Designing a minibinder for the toxin HigB-1

This site on HigB-1 poses a mixed chemical problem. Arginines, lysines and amides, which are comfortable in water, sit beside greasy methionine, isoleucine and proline side chains. A binder has to cover such a surface while making up for the water it displaces. Every structure and outcome here comes from computation, and none has been measured at the bench.

Target sequence: MTLVTRKDMISSFGSKATEQIWNGIRVKKIPIEVQNVGRRKLRMLNNSQDISDLRIPPSNRLEKLSGKLSDYYSIRINKQWRIMFLWDKGNASEVEIIDYH

Starting design, a helical binder of 78 residues: MSAAALAGRSPEQVNEIARFEVMRGYYLLDEAGDSRRLWRRARRAMRGPLRALRRDPKLSPRTRARVDDLWDFLRRRQ

The predicted pose of the binder on its target:
């Protein structure tokens, strides 16, 4: 897990692969289209001030998770892939691109 | 948006305008998806506002970095 600079709303990544994608580094085991869309969505996340900012565009399908993941949110990359993250007082942490079926 | 539209605004106002323009830019790119036509349209729509913002000395370093990131995305099709 790698720290980002304090000029970013994203304070930590939940996987090395996600950090690499953020930095423009190609990750072999993730489809390239997921990486391209994911990188843009990560920039959207980093530009947000309030969680509600992420309801736009609607394609984000912003969702607050429940159960064991009740502090997490997700936004959609496509049918199978999402970005999961913790949100607290304007900071996103443990940000991770995941295969979500 | 033009440089004239930013000239009389406070640093707080300019930085908030920049945040909204960056959001709008990423929104347009998301709607464009794989469409070359829609990407070109997004690029044209954002060029003026982002140029005006990038020239404005009132942007904070944090906001300037975010404007520059979007500017780079618009010039380089991902």

Each mutant is made from the best design so far, the incumbent, and compared with it. Residues belong to the binder unless marked as the target's.

1. Q: What do M23F, R66I and W71Y do together? M23 in helix 2 touches target D53. In helix 4, R66 meets target M9, N46 and N47, while W71 has no steady partner. A: The mutant is expected to be a weaker binder. It cannot be placed reliably on the target, so contacts offer no explanation.

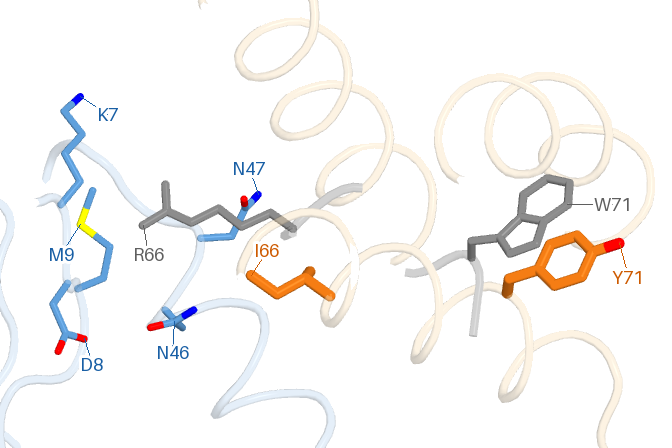
R66I and W71Y near target M9, N46 and N47, with old side chains gray, new ones orange and target residues blue. Only one of the repeated predictions is pictured each time, with dashes for its possible hydrogen bonds; the discussion ignores those that don't recur across predictions.

2. Q: How about V22L, Y26R, W39R and F73E? V22 touches target N47, Y26 rests on target R43 and M44, W39 grazes target R40, and F73 covers target R39, R40 and R43. A: A far weaker binder is expected, with no dependable placement. Trading three aromatic side chains for charges probably removes useful packing.

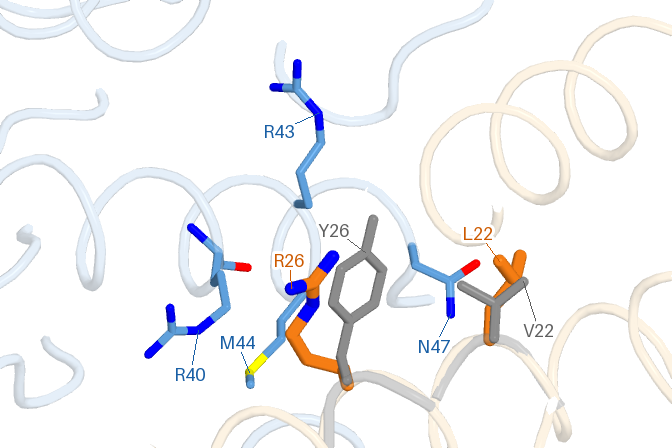
Y26R and V22L overlaid on the earlier pose, near target R43, M44 and N47.

3. Q: What does A65L do alone, where helix 4 just brushes target K7? A: Expect a weaker binder. Its position becomes uncertain, leaving the cause unclear.

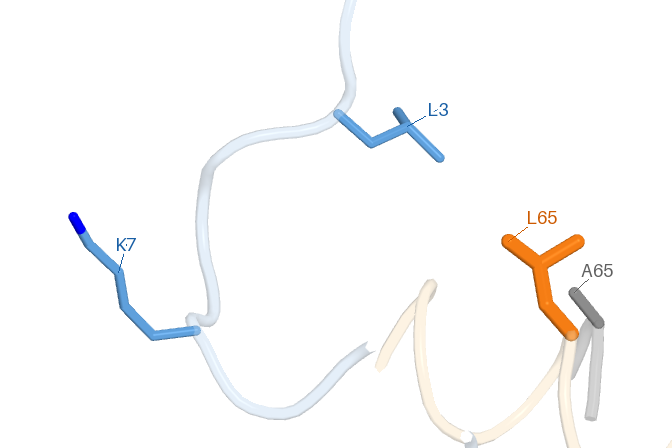
A65L with target L3 and K7.

4. Q: What if V22I, at the contact with target N47, accompanies M23F and R66I? A: This is expected to be a far stronger binder, and it becomes the incumbent. The binder shifts, setting F23 against target D53 and I56, and I66 against target N47 and Q49. The L29 and G33 backbones gain hydrogen bonds to target R40. Better nonpolar packing may contribute, although I22 has no steady contact. Mutant 1 shares two of these substitutions, so adding V22I, keeping W71, or both must matter.

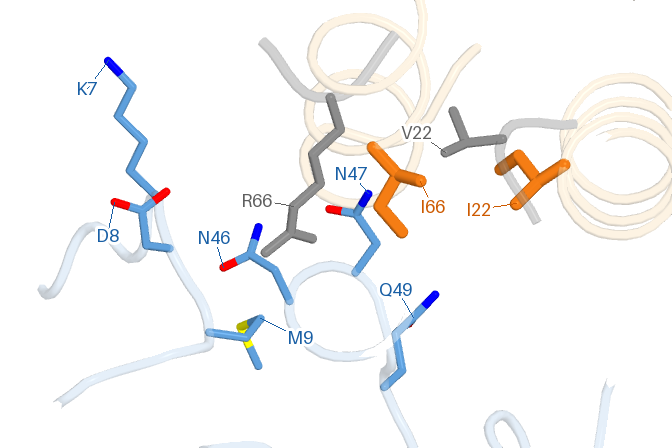
R66I and V22I near target M9, N47 and Q49.

5. Q: What follows from R24A, Y27L and A65L? Only Y27, in helix 2, has steady partners: target I56, P57 and P58. A: The expectation is a weaker binder. L27 misses target P58, L65 only skims target R6, and L29 lets go of target R40. The lost contacts may be responsible, but no single substitution is isolated.

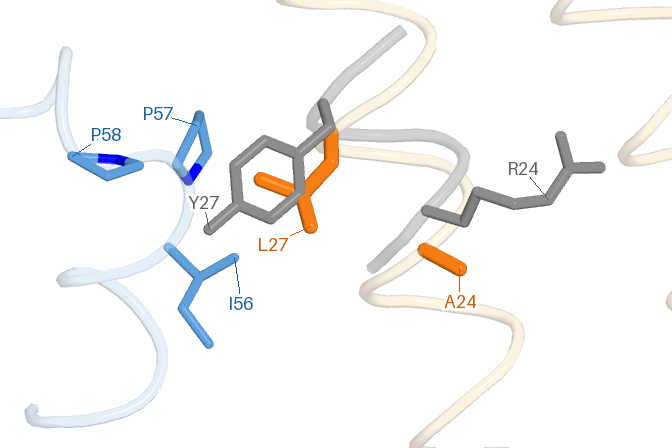
Y27L and R24A with target I56, P57 and P58.

6. Q: How do Y27A, L38R, I66R and D69E fare? Y27 covers that same patch, L38 lacks steady contacts, I66 meets target N47 and Q49, and D69 bonds to target R43 and N47. A: They are expected to give a weaker binder. In a shifted pose, R66 and E69 form salt bridges with target D8 and R43 respectively, but A27 hardly reaches the surface and F23 leaves target I56. The charge pairs apparently cannot repay the lost packing.

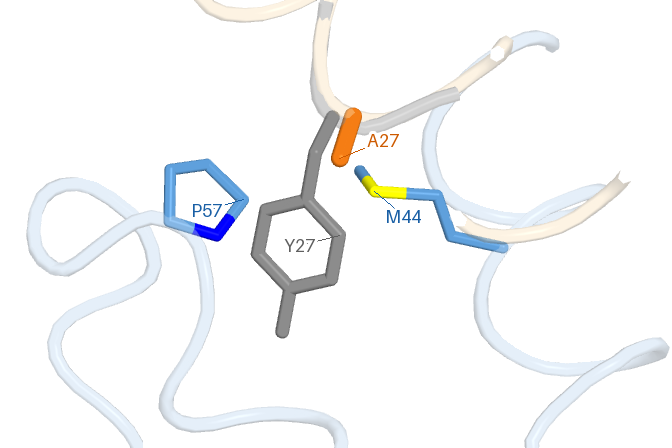
Y27A near target M44 and P57, with the old binder overlaid on the new pose.

7. Q: What about F23P, Y27F, D30N and R62E? Both rings touch target I56, D30 pairs with target K41 and hydrogen-bonds to target S59, and R62 lies against target M9 and Q49. A: Binding is expected to be far weaker, and no reliable pose emerges. Proline may disrupt helix 2, and asparagine lacks the charge for a salt bridge.

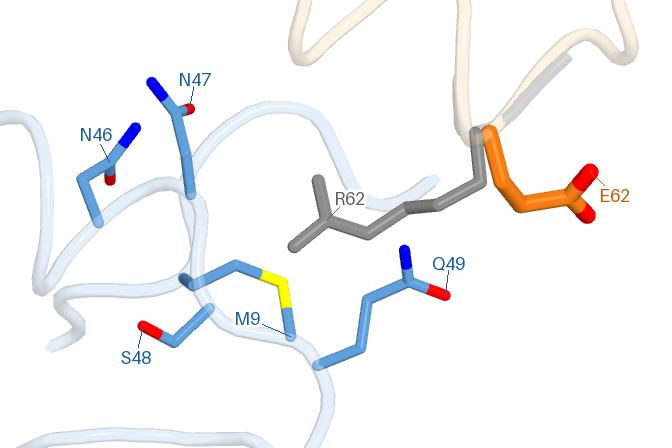
R62E overlaid on the earlier pose, near target M9 and Q49.

8. Q: What comes of L29G, D34L, I66V and F73W? L29 contacts target R40, loop residue D34 touches target E33, I66 meets target N47 and Q49, and F73 covers the three target arginines. A: The result is expected to be a far weaker binder. Its placement is uncertain; glycine may loosen helix 2, or tryptophan may fit poorly.

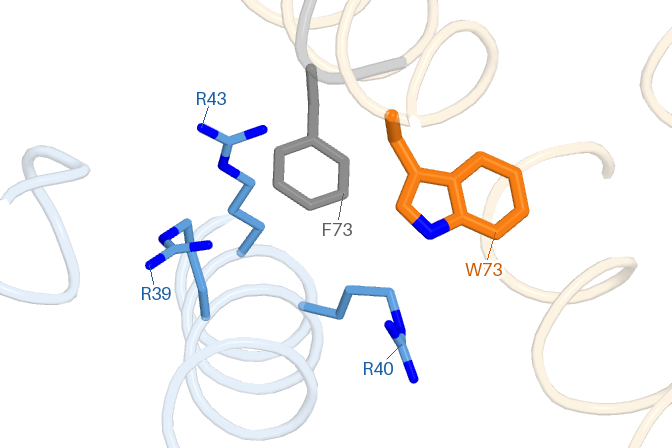
F73W with target R39, R40 and R43.

9. Q: Does R76E matter, at a loop position with no steady target contact? A: Yes, a far weaker binder is expected. E76 gains a salt bridge to target R43 while D69 loses its own, suggesting that the acids compete. The backbone hydrogen bond from L29 to target R40 also disappears.

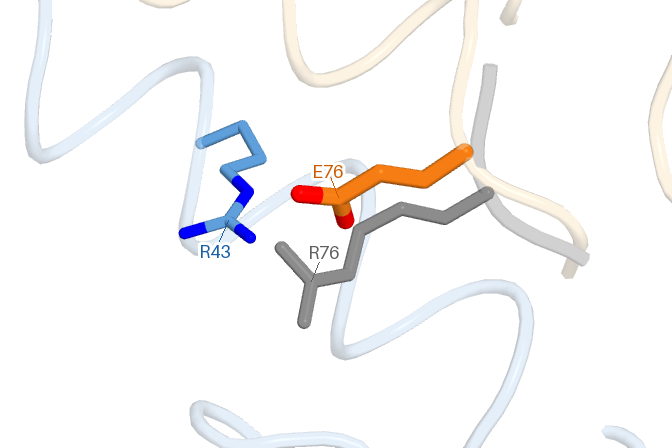
R76E with target R43.

10. Q: What does G33R do, in the loop whose backbone hydrogen-bonds to target R40? A: This one substitution is expected to make a far weaker binder, without a trustworthy pose. The loop may need glycine's conformational freedom, or target R40 may repel the added positive charge.

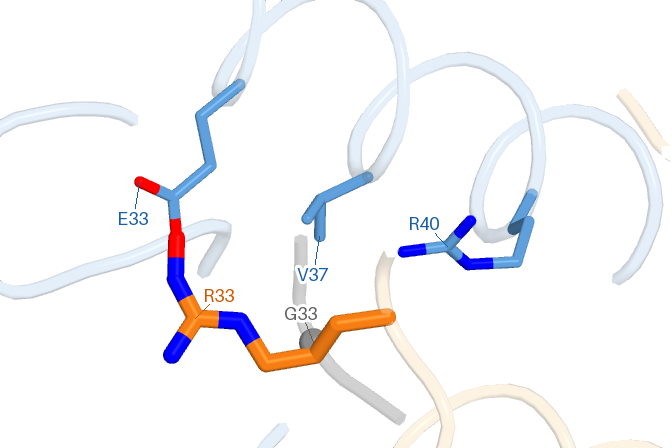
G33R near target E33, V37 and R40.

11. Q: How do Y27L, R62V, A65L and R77P combine? Y27 covers target I56, P57 and P58, R62 touches target M9 and Q49, and the other two lack steady partners. A: The mutant is expected to be a stronger binder and takes over as incumbent. V62 meets target T5, K7 and Q49, L65 rests on target K7, and L27 keeps target I56 and P57. The Q78 backbone gains a hydrogen bond to target R39. Helix 4 may benefit from a more nonpolar face, but both leucines also appear in mutant 5, so their value seems to depend on their company.

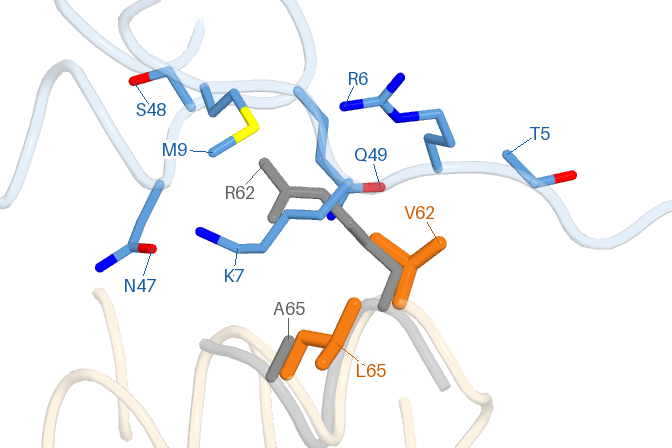
R62V and A65L near target T5, K7, M9 and Q49.

12. Q: What happens with F23L, Y26T and D30H along helix 2? F23 touches target D53 and I56, Y26 rests on target M44, and D30 pairs with target K41. A: Expect a far weaker binder. No pose is convincing, plausibly because two rings and a salt bridge go at once.

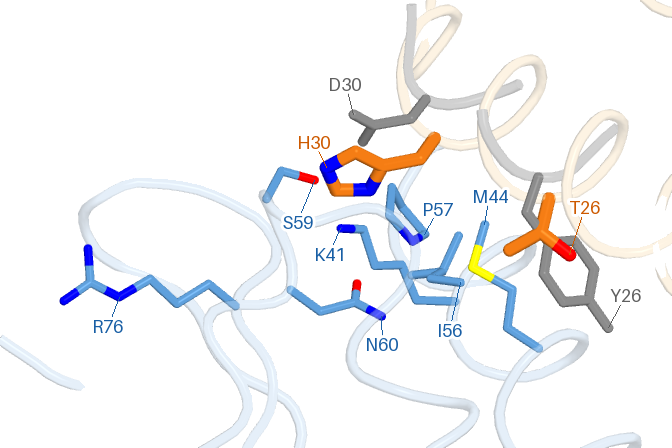
Y26T and D30H overlaid on the earlier pose, near target K41, M44 and S59.

13. Q: And L29D, V62Y and D69N? L29 leans on target R40, V62 meets target T5, K7 and Q49, and D69 pairs with target R43. A: This mutant is expected to be a far weaker binder and cannot be placed with confidence. Neutralizing D69 is one possible cause, as are crowding at 62 and lost packing at 29.

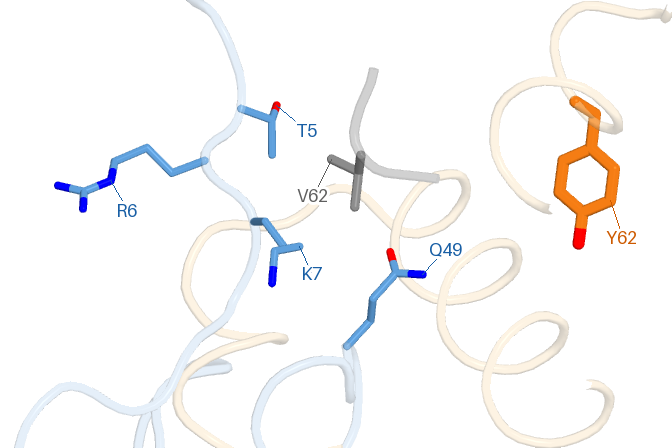
V62Y overlaid on the earlier pose, near target T5, K7 and Q49.

14. Q: What does F73E do alone, where the ring lies across target R39, R40 and R43? A: A far weaker binder is expected, with no settled position. An acid looks like a natural partner for arginines, but their flat ends and carbon stems also pack well against rings, which seems to matter more here.

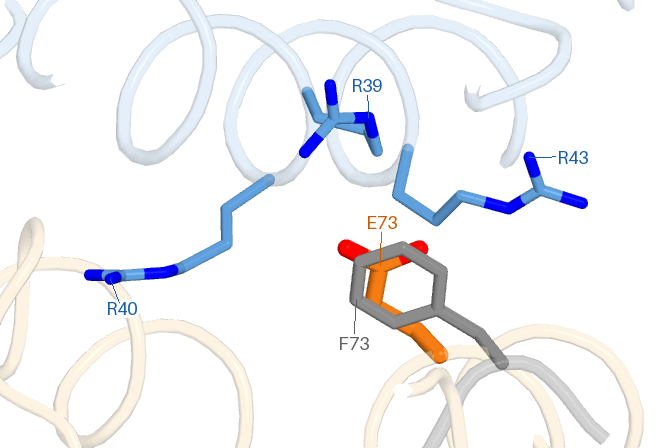
F73E overlaid on the earlier pose, with target R39, R40 and R43.

15. Q: How do F23S, I66Y and Q78M fare? F23 touches target D53 and I56, I66 meets target K7, N47 and Q49, and terminal Q78 contacts target N36 and R39. A: They are expected to yield a far weaker binder. The pose is unresolved, though serine may be too small and tyrosine too bulky.

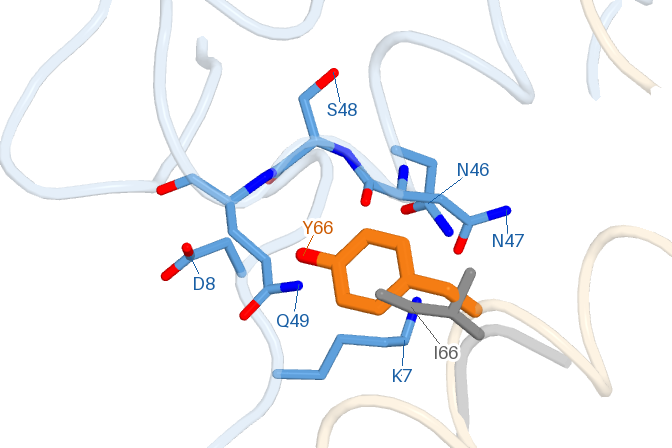
I66Y overlaid on the earlier pose, near target K7, N47 and Q49.

16. Q: What if I66Y comes with G33M, L65W and Q78D? I66 and Q78 start with those same partners, G33 bonds to target R40, and L65 touches target K7. A: Again the expectation is a far weaker binder, with no reliable placement. Two large rings may crowd helix 4, and losing the loop glycine echoes mutant 10.

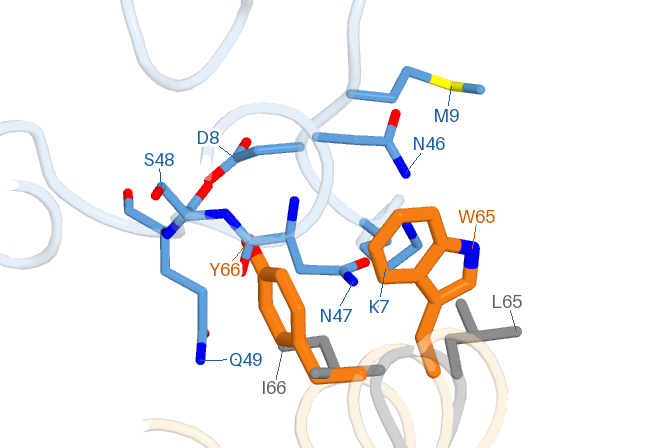
I66Y and L65W near target K7, M9 and N47.

17. Q: What does L70S do, where helix 4 only grazes target N47? A: It is expected to make a stronger binder, the new incumbent. S70 has no steady contact, but the binder shifts. R19 gains hydrogen bonds to target N47 and the backbone of target D8, giving up its salt bridge to target D53. The benefit is probably indirect, with the smaller side chain letting the binder reseat.

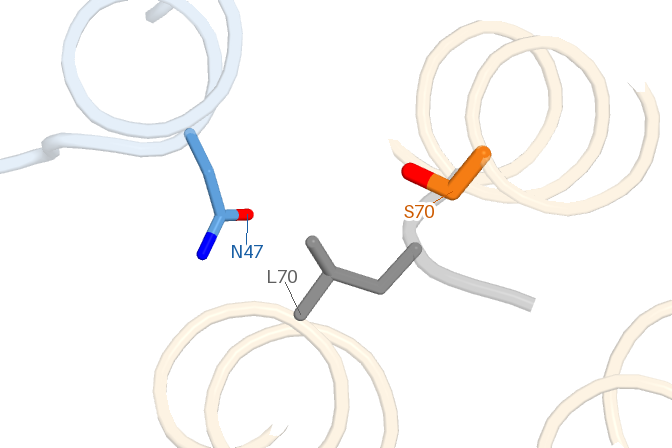
L70S with target N47.

18. Q: What comes of restoring starting residues through I22V, L27Y, L65A and I66R? I22 and I66 touch target N47, L65 and I66 meet target M9, and L27 covers target I56 and P57. A: The mutant is expected to be a far weaker binder. V22 and Y27 keep the same partners, but A65 leaves target M9, and R66 trades target N47 for the backbone of target N46. R19 loses hydrogen bonds to target D8 and N47, suggesting that the replaced residues together help position it.

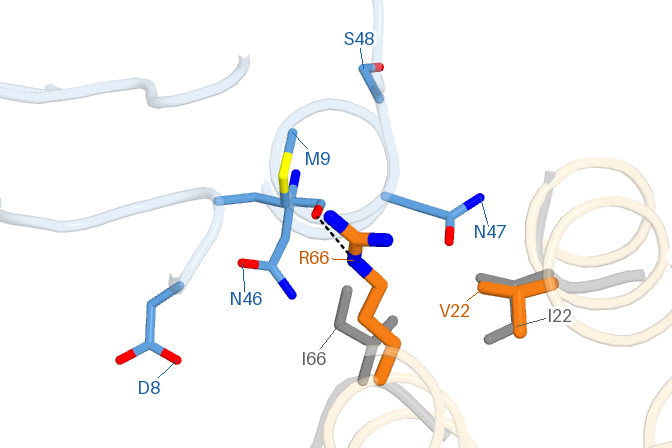
I66R and I22V near target D8, M9, N46 and N47.

The best design is mutant 17, expected to be a far stronger binder than the start, with a confidently predicted interface. It carries V22I, M23F, Y27L, R62V, A65L, R66I, L70S and R77P.

Final sequence: MSAAALAGRSPEQVNEIARFEIFRGYLLLDEAGDSRRLWRRARRAMRGPLRALRRDPKLSPVTRLIVDDSWDFLRRPQ

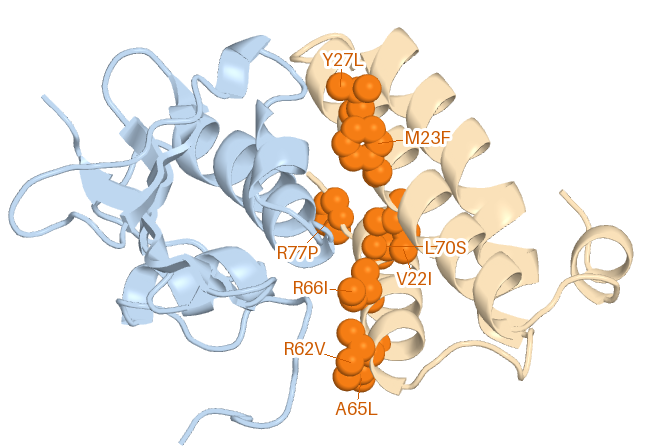
The final complex, with the target pale blue, the binder pale orange and side chains that differ from the start as orange spheres.

The predictions favor two helices with largely nonpolar contact faces. Helix 2 sets I22 on target N47, F23 and L27 on target I56, and the Y26 ring on target R43 and M44. Helix 4 gathers the aliphatic V62, L65 and I66 around target M9. Most evidence for these comes from combined substitutions, while the case for phenylalanine over glutamate at 73, against the target's arginines, is direct.

Around this packing, the predictions favor acids at 30 and 69 for target K41 and R43, a hydrogen-bonding arginine at 19, glycine at 33 and a small serine at 70. They disfavor a competing acid at 76 and, in the combinations tried, tyrosine or arginine at 66, proline within helix 2, and the loss of the rings at 23 and 26.